# Stepwise mutation of a nanobody against a GAD-like domain protein

The target was a GAD-like domain-containing protein from Actinomyces.

Target sequence: FGFDGFGQGRSWITDPVEWAPVVDAWLEGIDLPFPPQRWHCIARTTLGTMRLWGEISGPALDIDVIDGAIYPNASEAEDMTDPVVRERSGCINFTDPLEDLDDDEVTGRPLAVEGIERLGVPGADEVLGFVPPLSFGGQVSADRLSVQKAVPYLVGLAQSTPRYLGMDFMAAWGGA

Starting nanobody, numbered sequentially along the chain: EVQLVESGGGLVQAGGSLRLSCVASGIPLGTYRQAWYRQPPGNERDWVATINGERTRYADSVKGRFTVSRDNAKNTLYLQMNSLEPEDTATYYCWDKITKIWGQGTLVTVSS

The predicted pose of the binder on its target:
């Protein structure tokens, strides 16, 4: 099927070939807690948050592009050694859709919802992004969002946003 | 369950300082985004400060006077408030981005 995940999970299934430059830019210089491997973007949100699939570790990384955080999930990686789990993990975009979690700091409303109300639903090659990037200052507010071409915007954002390895939430609290 | 509990509020003279604490249970604060908000009497809740990773951001009205920080060993978020003004009088709340949970608030009153 073509992508049409908007409105329910606020996520899009991505073409890994088209998004490879984004993955490369966002992971550059990050010491991941997984064996060396190739990572592919398999989903992204309206605001550009990404889910990555590792060829060894499966869907074990999410990238929050607003915060600059790369979140590992080792429980997804450990499960890839089981063929049943590996097959089930391939459905993750449908069973656990990726979401935008940011609220607007001024209004308290969901940032992506406000962005869509003002700017419309972005196309498959577009995201709603801050201009200038949040790292240059200012509040997380929908009035600072604009429609951007996803790949060039997110590549540039990786260069202007401090990126860091986030905490593995599931490992820290015993998993769910 | 996930809980955020604020403390450290009280009455302070203008020019004084207070340090607020927000202790989290049920989730590591770690590297995620957390924020402080405040609700002045009779007004809506306003954003005060945000921390994610080591990056911090502040509302213009508090920049240079307030500092947000986090102690991951204690799973506690802090707001150091210096040079307090009567306009800083409010109930202060902490908030976590992942769970979207709010604390119950701690009252700060700044007298002139």
């Amino acid at each position: 099927f073509g992508f049409d995940g908007f409105g329910q999970g606020r996520s899009w299934i991505t073409d890994p070939v088209e998004w490879a430059p984004v993955v490369d830019a966002w992971l550059e210089g990050i010491d991941l807690p997984f064996p060396p491997q190739r990572w592919h973007c398999i989903a992204r949100t309206t605001l550009g948050t990404m889910r990555l699939w590792g060829e060894i570790s499966g869907p074990a990384l999410d990238i929050d592009v607003i915060d600059g955080a790369i979140y590992p999930n080792a429980s997804e990686a450990e499960d890839m050694t089981d063929p049943v789990v590996r097959e089930r993990s391939g459905c993750i975009n449908f069973t656990d859709p990726l979401e935008d979690l940011d609220d607007d700091e001024v209004t308290g409303r969901p940032l992506a919802v406000e962005g869509i109300e003002r700017l419309g639903v972005p196309g498959a090659d577009e995201v709603l992004g801050f201009v200038p990037p949040l790292s240059f200052g200012g509040q997380v507010s929908a009035d600072r969002l604009s429609v951007q071409k996803a790949v060039p915007y997110l590549v540039g954002l990786a260069q202007s946003t401090p990126r860091y390895l986030g905490m593995d939430f599931m490992a820290a609290w015993g998993g769910a | 369950e996930v809980q955020l509990v604020e403390s450290g509020g009280g009455l302070v003279q203008a020019g004084g300082s207070l340090r607020l604490s927000c202790v989290a249970s049920g989730i590591p604060l770690g590297t995620y985004r957390q924020a402080w908000y405040r609700q002045p009497p009779g007004n809506e809740r306003d954003w005060v400060a945000t921390i994610n990773g080591e990056r911090t951001r502040y509302a213009d009205s508090v920049k240079g006077r307030f500092t947000v920080s986090r102690d991951n060993a204690k799973n506690t978020l802090y707001l150091q408030m210096n040079s307090l003004e009567p306009e800083d009088t409010a109930t202060y709340y902490c908030w976590d981005k992942i769970t979207k949970i709010w604390g119950q608030g701690t009252l700060v009153t700044v007298s002139s």

All structures and binding effects described here were predicted by computation, and none was measured in the laboratory.

## Step 1: G53F

The G53F mutation, in CDR2 of the binder, raised the predicted affinity over that of the starting design. Glycine had no side chain to offer and reached target Y164 only through a backbone hydrogen bond. Phenylalanine packed against that tyrosine instead, and the neighbouring binder residue N52 gained a hydrogen bond to it. Farther away, binder R57 lost its hydrogen bond to the backbone of target G138.

The benefit probably came from giving the ring of Y164 an aromatic partner. The variant became the template, the best design so far and the one on which the next mutation was made.

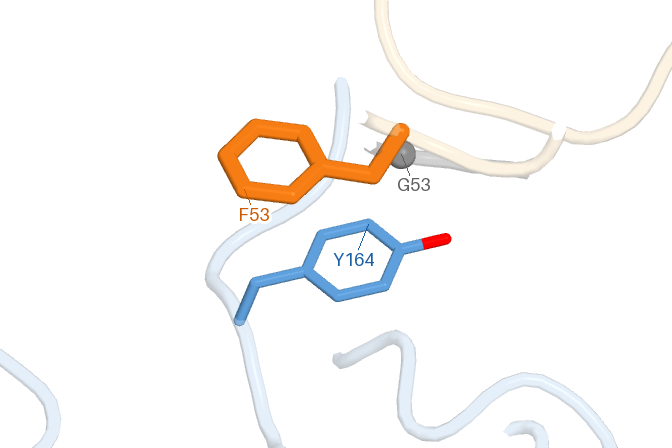
G53F beside target Y164, with the old side chain in gray, the new one in orange and the target in blue. These views use one predicted model apiece and draw its polar contacts as dashes; the text goes by what most predictions agree on, which may be fewer bonds.

## Step 2: I98N

The I98N variant was evaluated, and the predicted effect was detrimental. Binder I98, in CDR3, packed against F169 in a helix of the target, and asparagine kept that contact. A polar amide, however, gives up favorable interactions with water when it lies against a phenyl ring, which may explain the loss. The template retained I98.

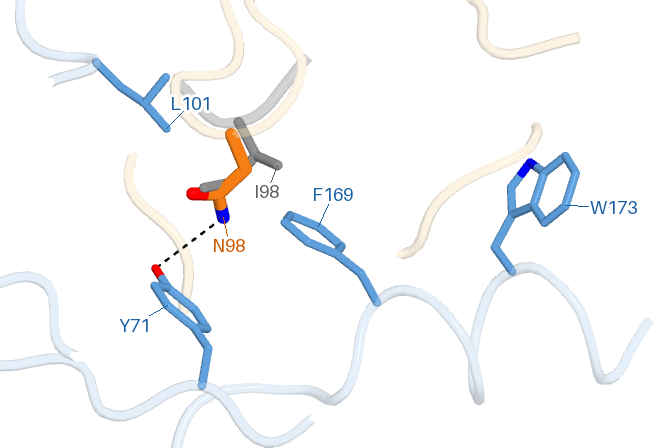
I98N with target residues Y71, L101, F169 and W173.

## Step 3: I98T

With I98T in place, binding was expected to decrease relative to the template. Threonine branches at the same carbon as isoleucine, and it too rested against target F169, but it is shorter and carries a hydroxyl group. Together with the asparagine result, this suggested that merely reaching F169 was not enough and that the site preferred a larger, nonpolar side chain. The mutation was dropped.

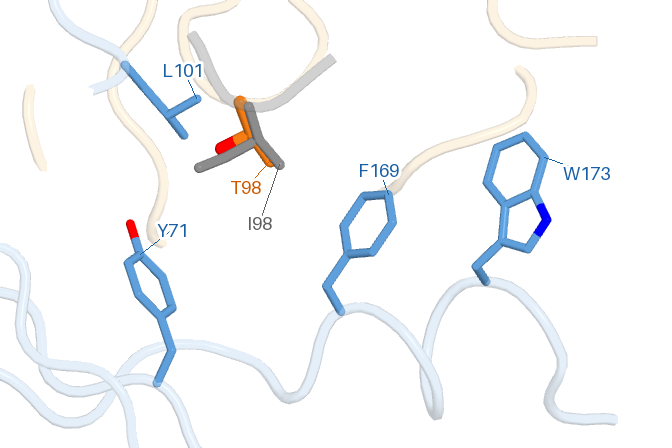
I98T with target residues Y71, L101, F169 and W173.

## Step 4: T50P

Against the target, the T50P form was predicted to perform far worse than the template. Binder T50, in CDR2, only grazed target E105, yet with proline there the binder could not be placed reliably on the target.

So slight a contact could hardly account for so large an effect. Proline restricts backbone angles and lacks an amide hydrogen, so it may have distorted the strand that supports the CDR2 loop. T50 was kept.

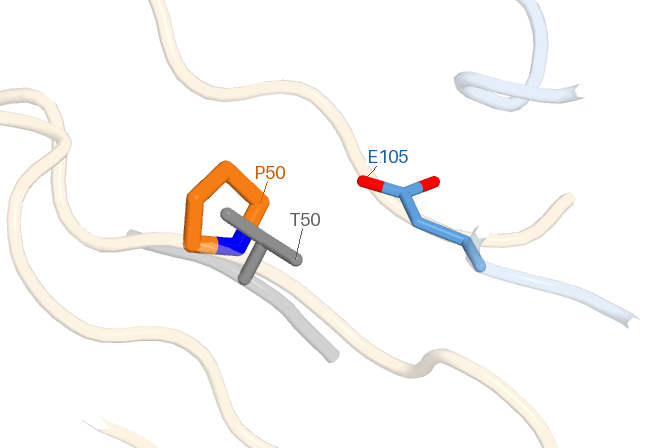
T50P near target E105.

## Step 5: R33L

R33L yielded a binder predicted to grip the target far less firmly than the template. Binder R33, in CDR1, lay against target D67 and formed salt bridges with both D67 and D102. The leucine variant gave no dependable model of the complex, so its contacts could not be read. Leucine can neither balance the charge of two carboxylates nor donate hydrogen bonds to them, a likely reason for the result. The template was unchanged.

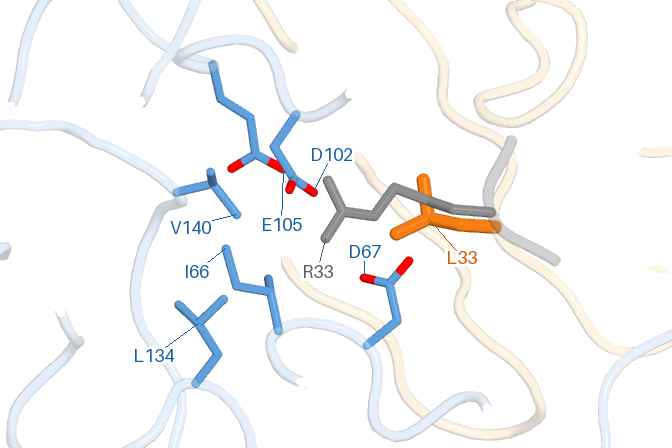
R33L with target residues I66, D67, D102, E105, L134 and V140.

## Step 6: R33Y

The R33Y mutation sharply lowered the predicted affinity. Once more, the salt bridges to target D67 and D102 were given up and no convincing binding arrangement emerged. Tyrosine is large and can donate a hydrogen bond, but it is neutral and much less flexible than arginine. Bulk and a polar tip apparently could not substitute for a positive charge, and R33 stayed.

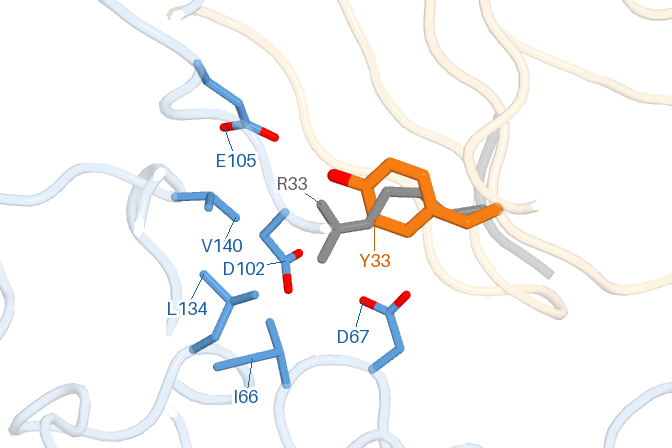
R33Y, laid onto the template's pose, with target residues I66, D67, D102, E105, L134 and V140.

## Step 7: K97D

On evaluation, the K97D variant was predicted to be detrimental. Binder K97, in CDR3, had formed salt bridges with target D64, D67 and D102 while packing against L101. Aspartate kept only the L101 contact, and the binder shifted on the target.

In the new position, binder R33 reached target L101, W47 exchanged Q139 for D103, and N52 hydrogen-bonded to D64 instead of the D67 backbone. Binder P28 lost touch with target M167. These rearrangements evidently did not make up for bringing a negative charge to an acidic patch, and K97 was retained.

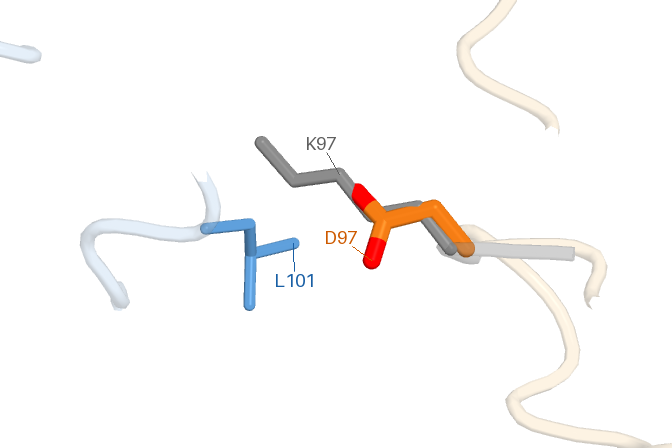
K97D near target L101, with the old binder laid onto the new pose.

## Step 8: T31N

Once T31N was introduced, binding was expected to increase relative to the template. Binder T31, in CDR1, had made a hydrogen bond from its backbone to target Y164 and another to the backbone of M167. Asparagine engaged more of this target loop. It packed against Y164, G166 and M167, hydrogen-bonded to the backbones of L165 and M167, and added a backbone-to-backbone bond with M167. Binder Y32 also came to rest on target G166.

An amide can both donate and accept hydrogen bonds, and asparagine extends farther than threonine, which probably suited the loop's exposed peptide groups. The template now carried G53F and T31N.

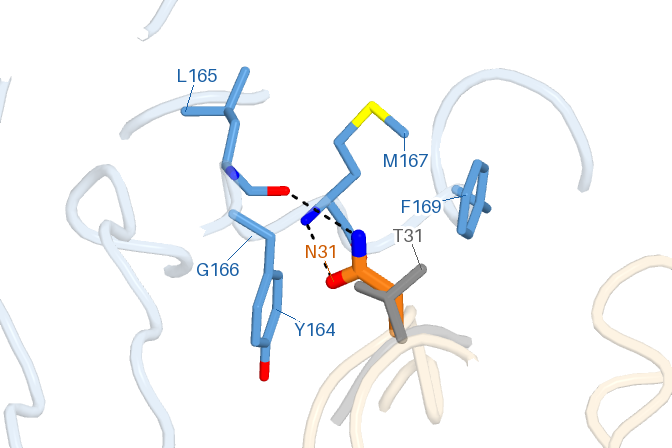
T31N with target residues Y164, L165, G166, M167 and F169.

## Step 9: F53L

The F53L form was predicted to perform far worse against the target than the template. Leucine still packed against target Y164, although binder N31 lost a hydrogen bond to the M167 backbone. These modest changes did not fully explain the size of the drop.

Since phenylalanine had now outperformed both glycine and leucine, a flat aromatic face seemed to matter more here than hydrophobicity alone. F53 remained.

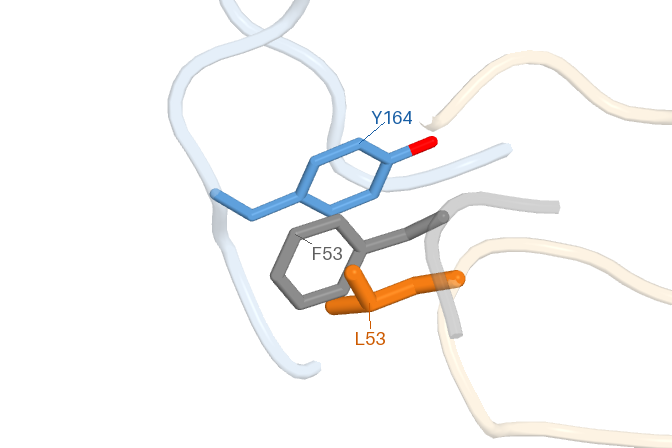
F53L beside target Y164.

## Step 10: P28L

P28L gave a binder predicted to hold the target about as firmly as the template. In the template, this CDR1 proline packed against target D168 and M170. Leucine lay against M167 instead and made a backbone-to-backbone hydrogen bond with A172. Binder I27 also gained contact with target A172, and binder T99 with W173.

The new contacts appeared only to offset the old ones, suggesting that this part of the interface tolerated more than one arrangement. With no clear gain, the template kept P28.

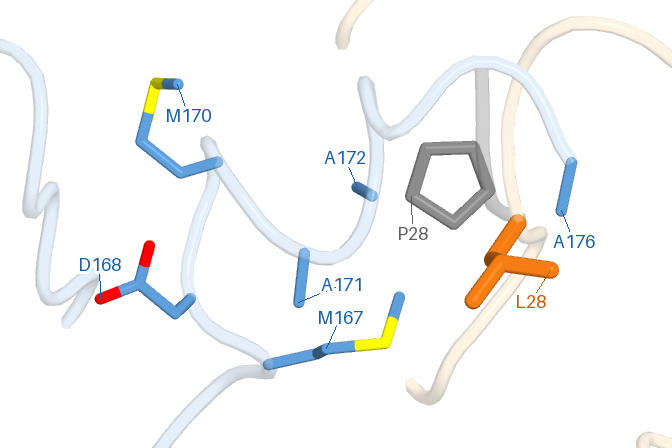
P28L with target residues M167, D168, M170, A171, A172 and A176.

## Step 11: R33F

The R33F mutation caused a large fall in predicted affinity. Phenylalanine removed the binder's charge beside target D67 and D102, and the complex could not be modelled with any certainty. The ring that had served well beside target Y164 presumably had little to offer two carboxylates, which require polar partners or water. The mutation was not carried forward.

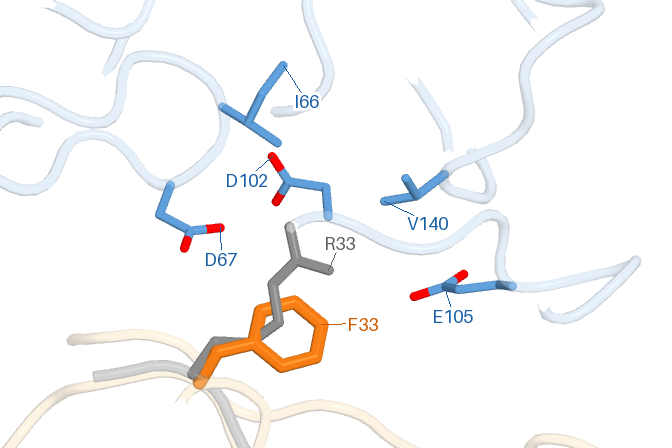
R33F with target residues I66, D67, D102, E105 and V140.

## Step 12: R33D

The verdict on the R33D variant was a strongly detrimental effect on predicted binding. Aspartate put a negative charge close to target D67 and D102, replacing attraction with likely repulsion.

Nearby contacts were reshuffled. Binder N31 traded a hydrogen bond to the target M167 backbone for one from its own backbone to Y164, and binder Y32 moved from G166 to F169. Binder T50 gained a hydrogen bond to target E105, while N52 stopped packing on Y164. None of this compensated, and the template kept its arginine.

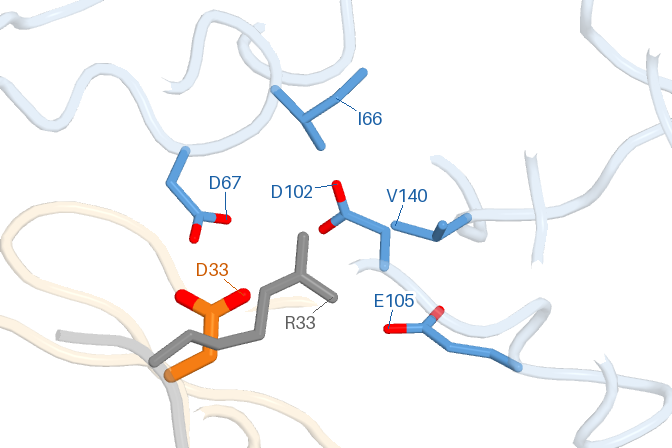
R33D with target residues I66, D67, D102, E105 and V140.

## Step 13: Y32K

With Y32K, binding was expected to weaken relative to the template. Binder Y32, in CDR1, had packed against target Y71, G166 and M167. Lysine kept Y71 and touched F169, but left the other two.

Unlike positions 33 and 97, this position faced uncharged residues, so lysine found no salt bridge. Its slender chain probably covered the surface less well than the tyrosine ring. Y32 was retained.

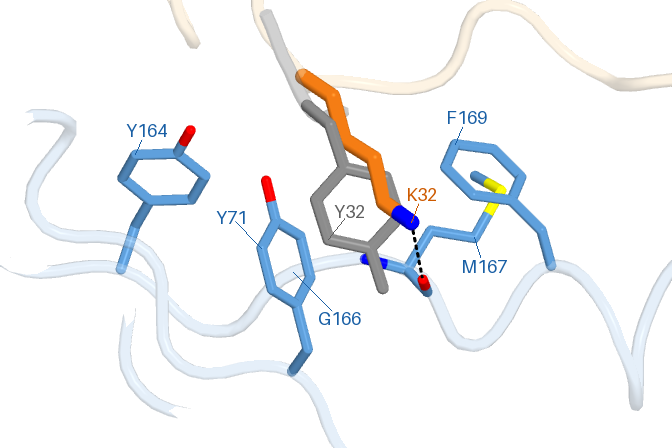
Y32K with target residues Y71, Y164, G166, M167 and F169.

## Step 14: N52P

In the N52P form, the binder was predicted to perform far worse than the template. N52, in CDR2, had linked two target loops, packing against D67 and Y164 and hydrogen-bonding to both, to D67 through that residue's backbone. Proline made only glancing contact with D67.

Binder N31 also lost a hydrogen bond to the target M167 backbone, Y32 left G166, and R55 left P162. In return, binder Y32 packed on target F169 and bonded to its backbone, and T50 bonded to E105. The loss of the bridging amide, perhaps compounded by strain in CDR2, was the likely cause of the decline. N52 stayed.

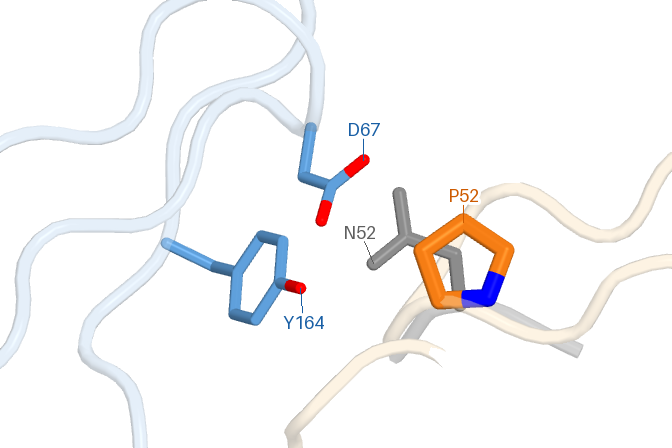
N52P with target residues D67 and Y164.

## Step 15: G30S

G30S yielded a binder predicted to grip the target more firmly than the template. This CDR1 glycine had only brushed target M167, D168 and F169, and serine only brushed M167. Binder N31 lost its packing on target Y164 and one hydrogen bond to the M167 backbone, while Y32 lost contact with G166.

The contacts therefore did not explain the improvement. Serine allows fewer backbone conformations than glycine and may have steadied the loop, but this remained conjecture. G30S joined G53F and T31N in the template.

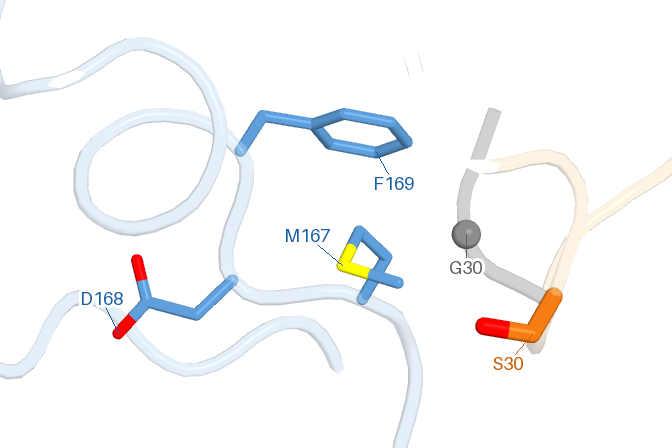
G30S with target residues M167, D168 and F169.

## Step 16: R33H

The R33H mutation greatly reduced the predicted affinity. Histidine packed against target D67 and hydrogen-bonded to it, but both of arginine's salt bridges disappeared. Binder N31 lost its backbone-directed bonds to target L165 and M167 and its packing on G166. New contacts from binder V2 to target W173, N52 to D67 and F53 to A69 did not make up the difference.

Histidine is shorter than arginine and mostly uncharged at neutral pH. As with every replacement tried here, the result pointed to a need for a long, positive side chain. R33 was kept.

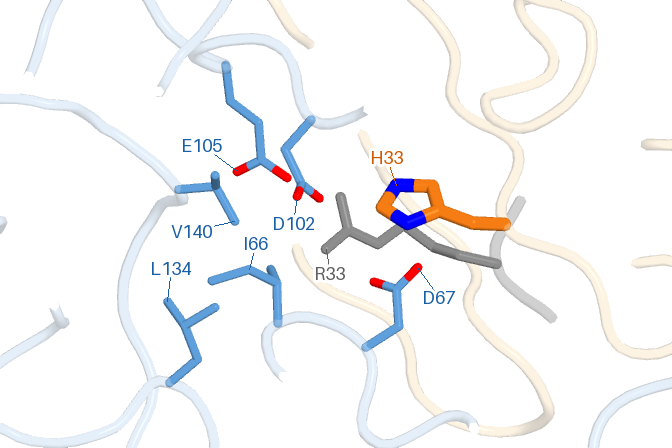
R33H with target residues I66, D67, D102, E105, L134 and V140.

## The final design and what the target favored

The best design carried G30S, T31N and G53F. It was predicted to bind far better than the starting nanobody, and its interface was modelled with confidence.

Final sequence: EVQLVESGGGLVQAGGSLRLSCVASGIPLSNYRQAWYRQPPGNERDWVATINFERTRYADSVKGRFTVSRDNAKNTLYLQMNSLEPEDTATYYCWDKITKIWGQGTLVTVSS

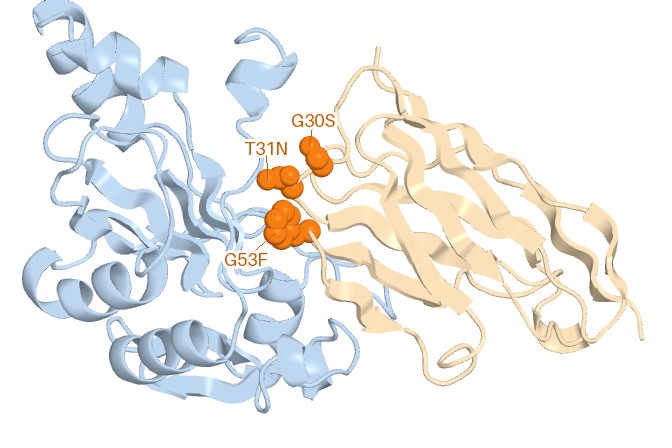
The final complex, with the target in pale blue, the binder in pale orange and the side chains that differ from the start as orange spheres.

The predictions favored positive charge opposite the target's acidic residues. Binder R33 paired with target D67 and D102, and binder K97 with the same two and D64. Binder R57 and K100 made further salt bridges with target E105 and D103, respectively, although neither was tested by mutation.

Elsewhere, they favored rings and nonpolar bulk against the target's aromatic residues: binder F53 on target Y164, Y32 on Y71 and F169, and I98 on F169 and W173. Asparagine suited binder position 31, beside the backbone of target L165 to M167, and position 52, between target D67 and Y164. Serine was preferred to glycine at position 30, while position 28 accepted either proline or leucine.

The changes to avoid, according to the predictions, were neutral or acidic residues at binder position 33, aspartate at 97, small polar residues at 98, loss of the aromatic ring at 32 or 53, and proline at 50 or 52.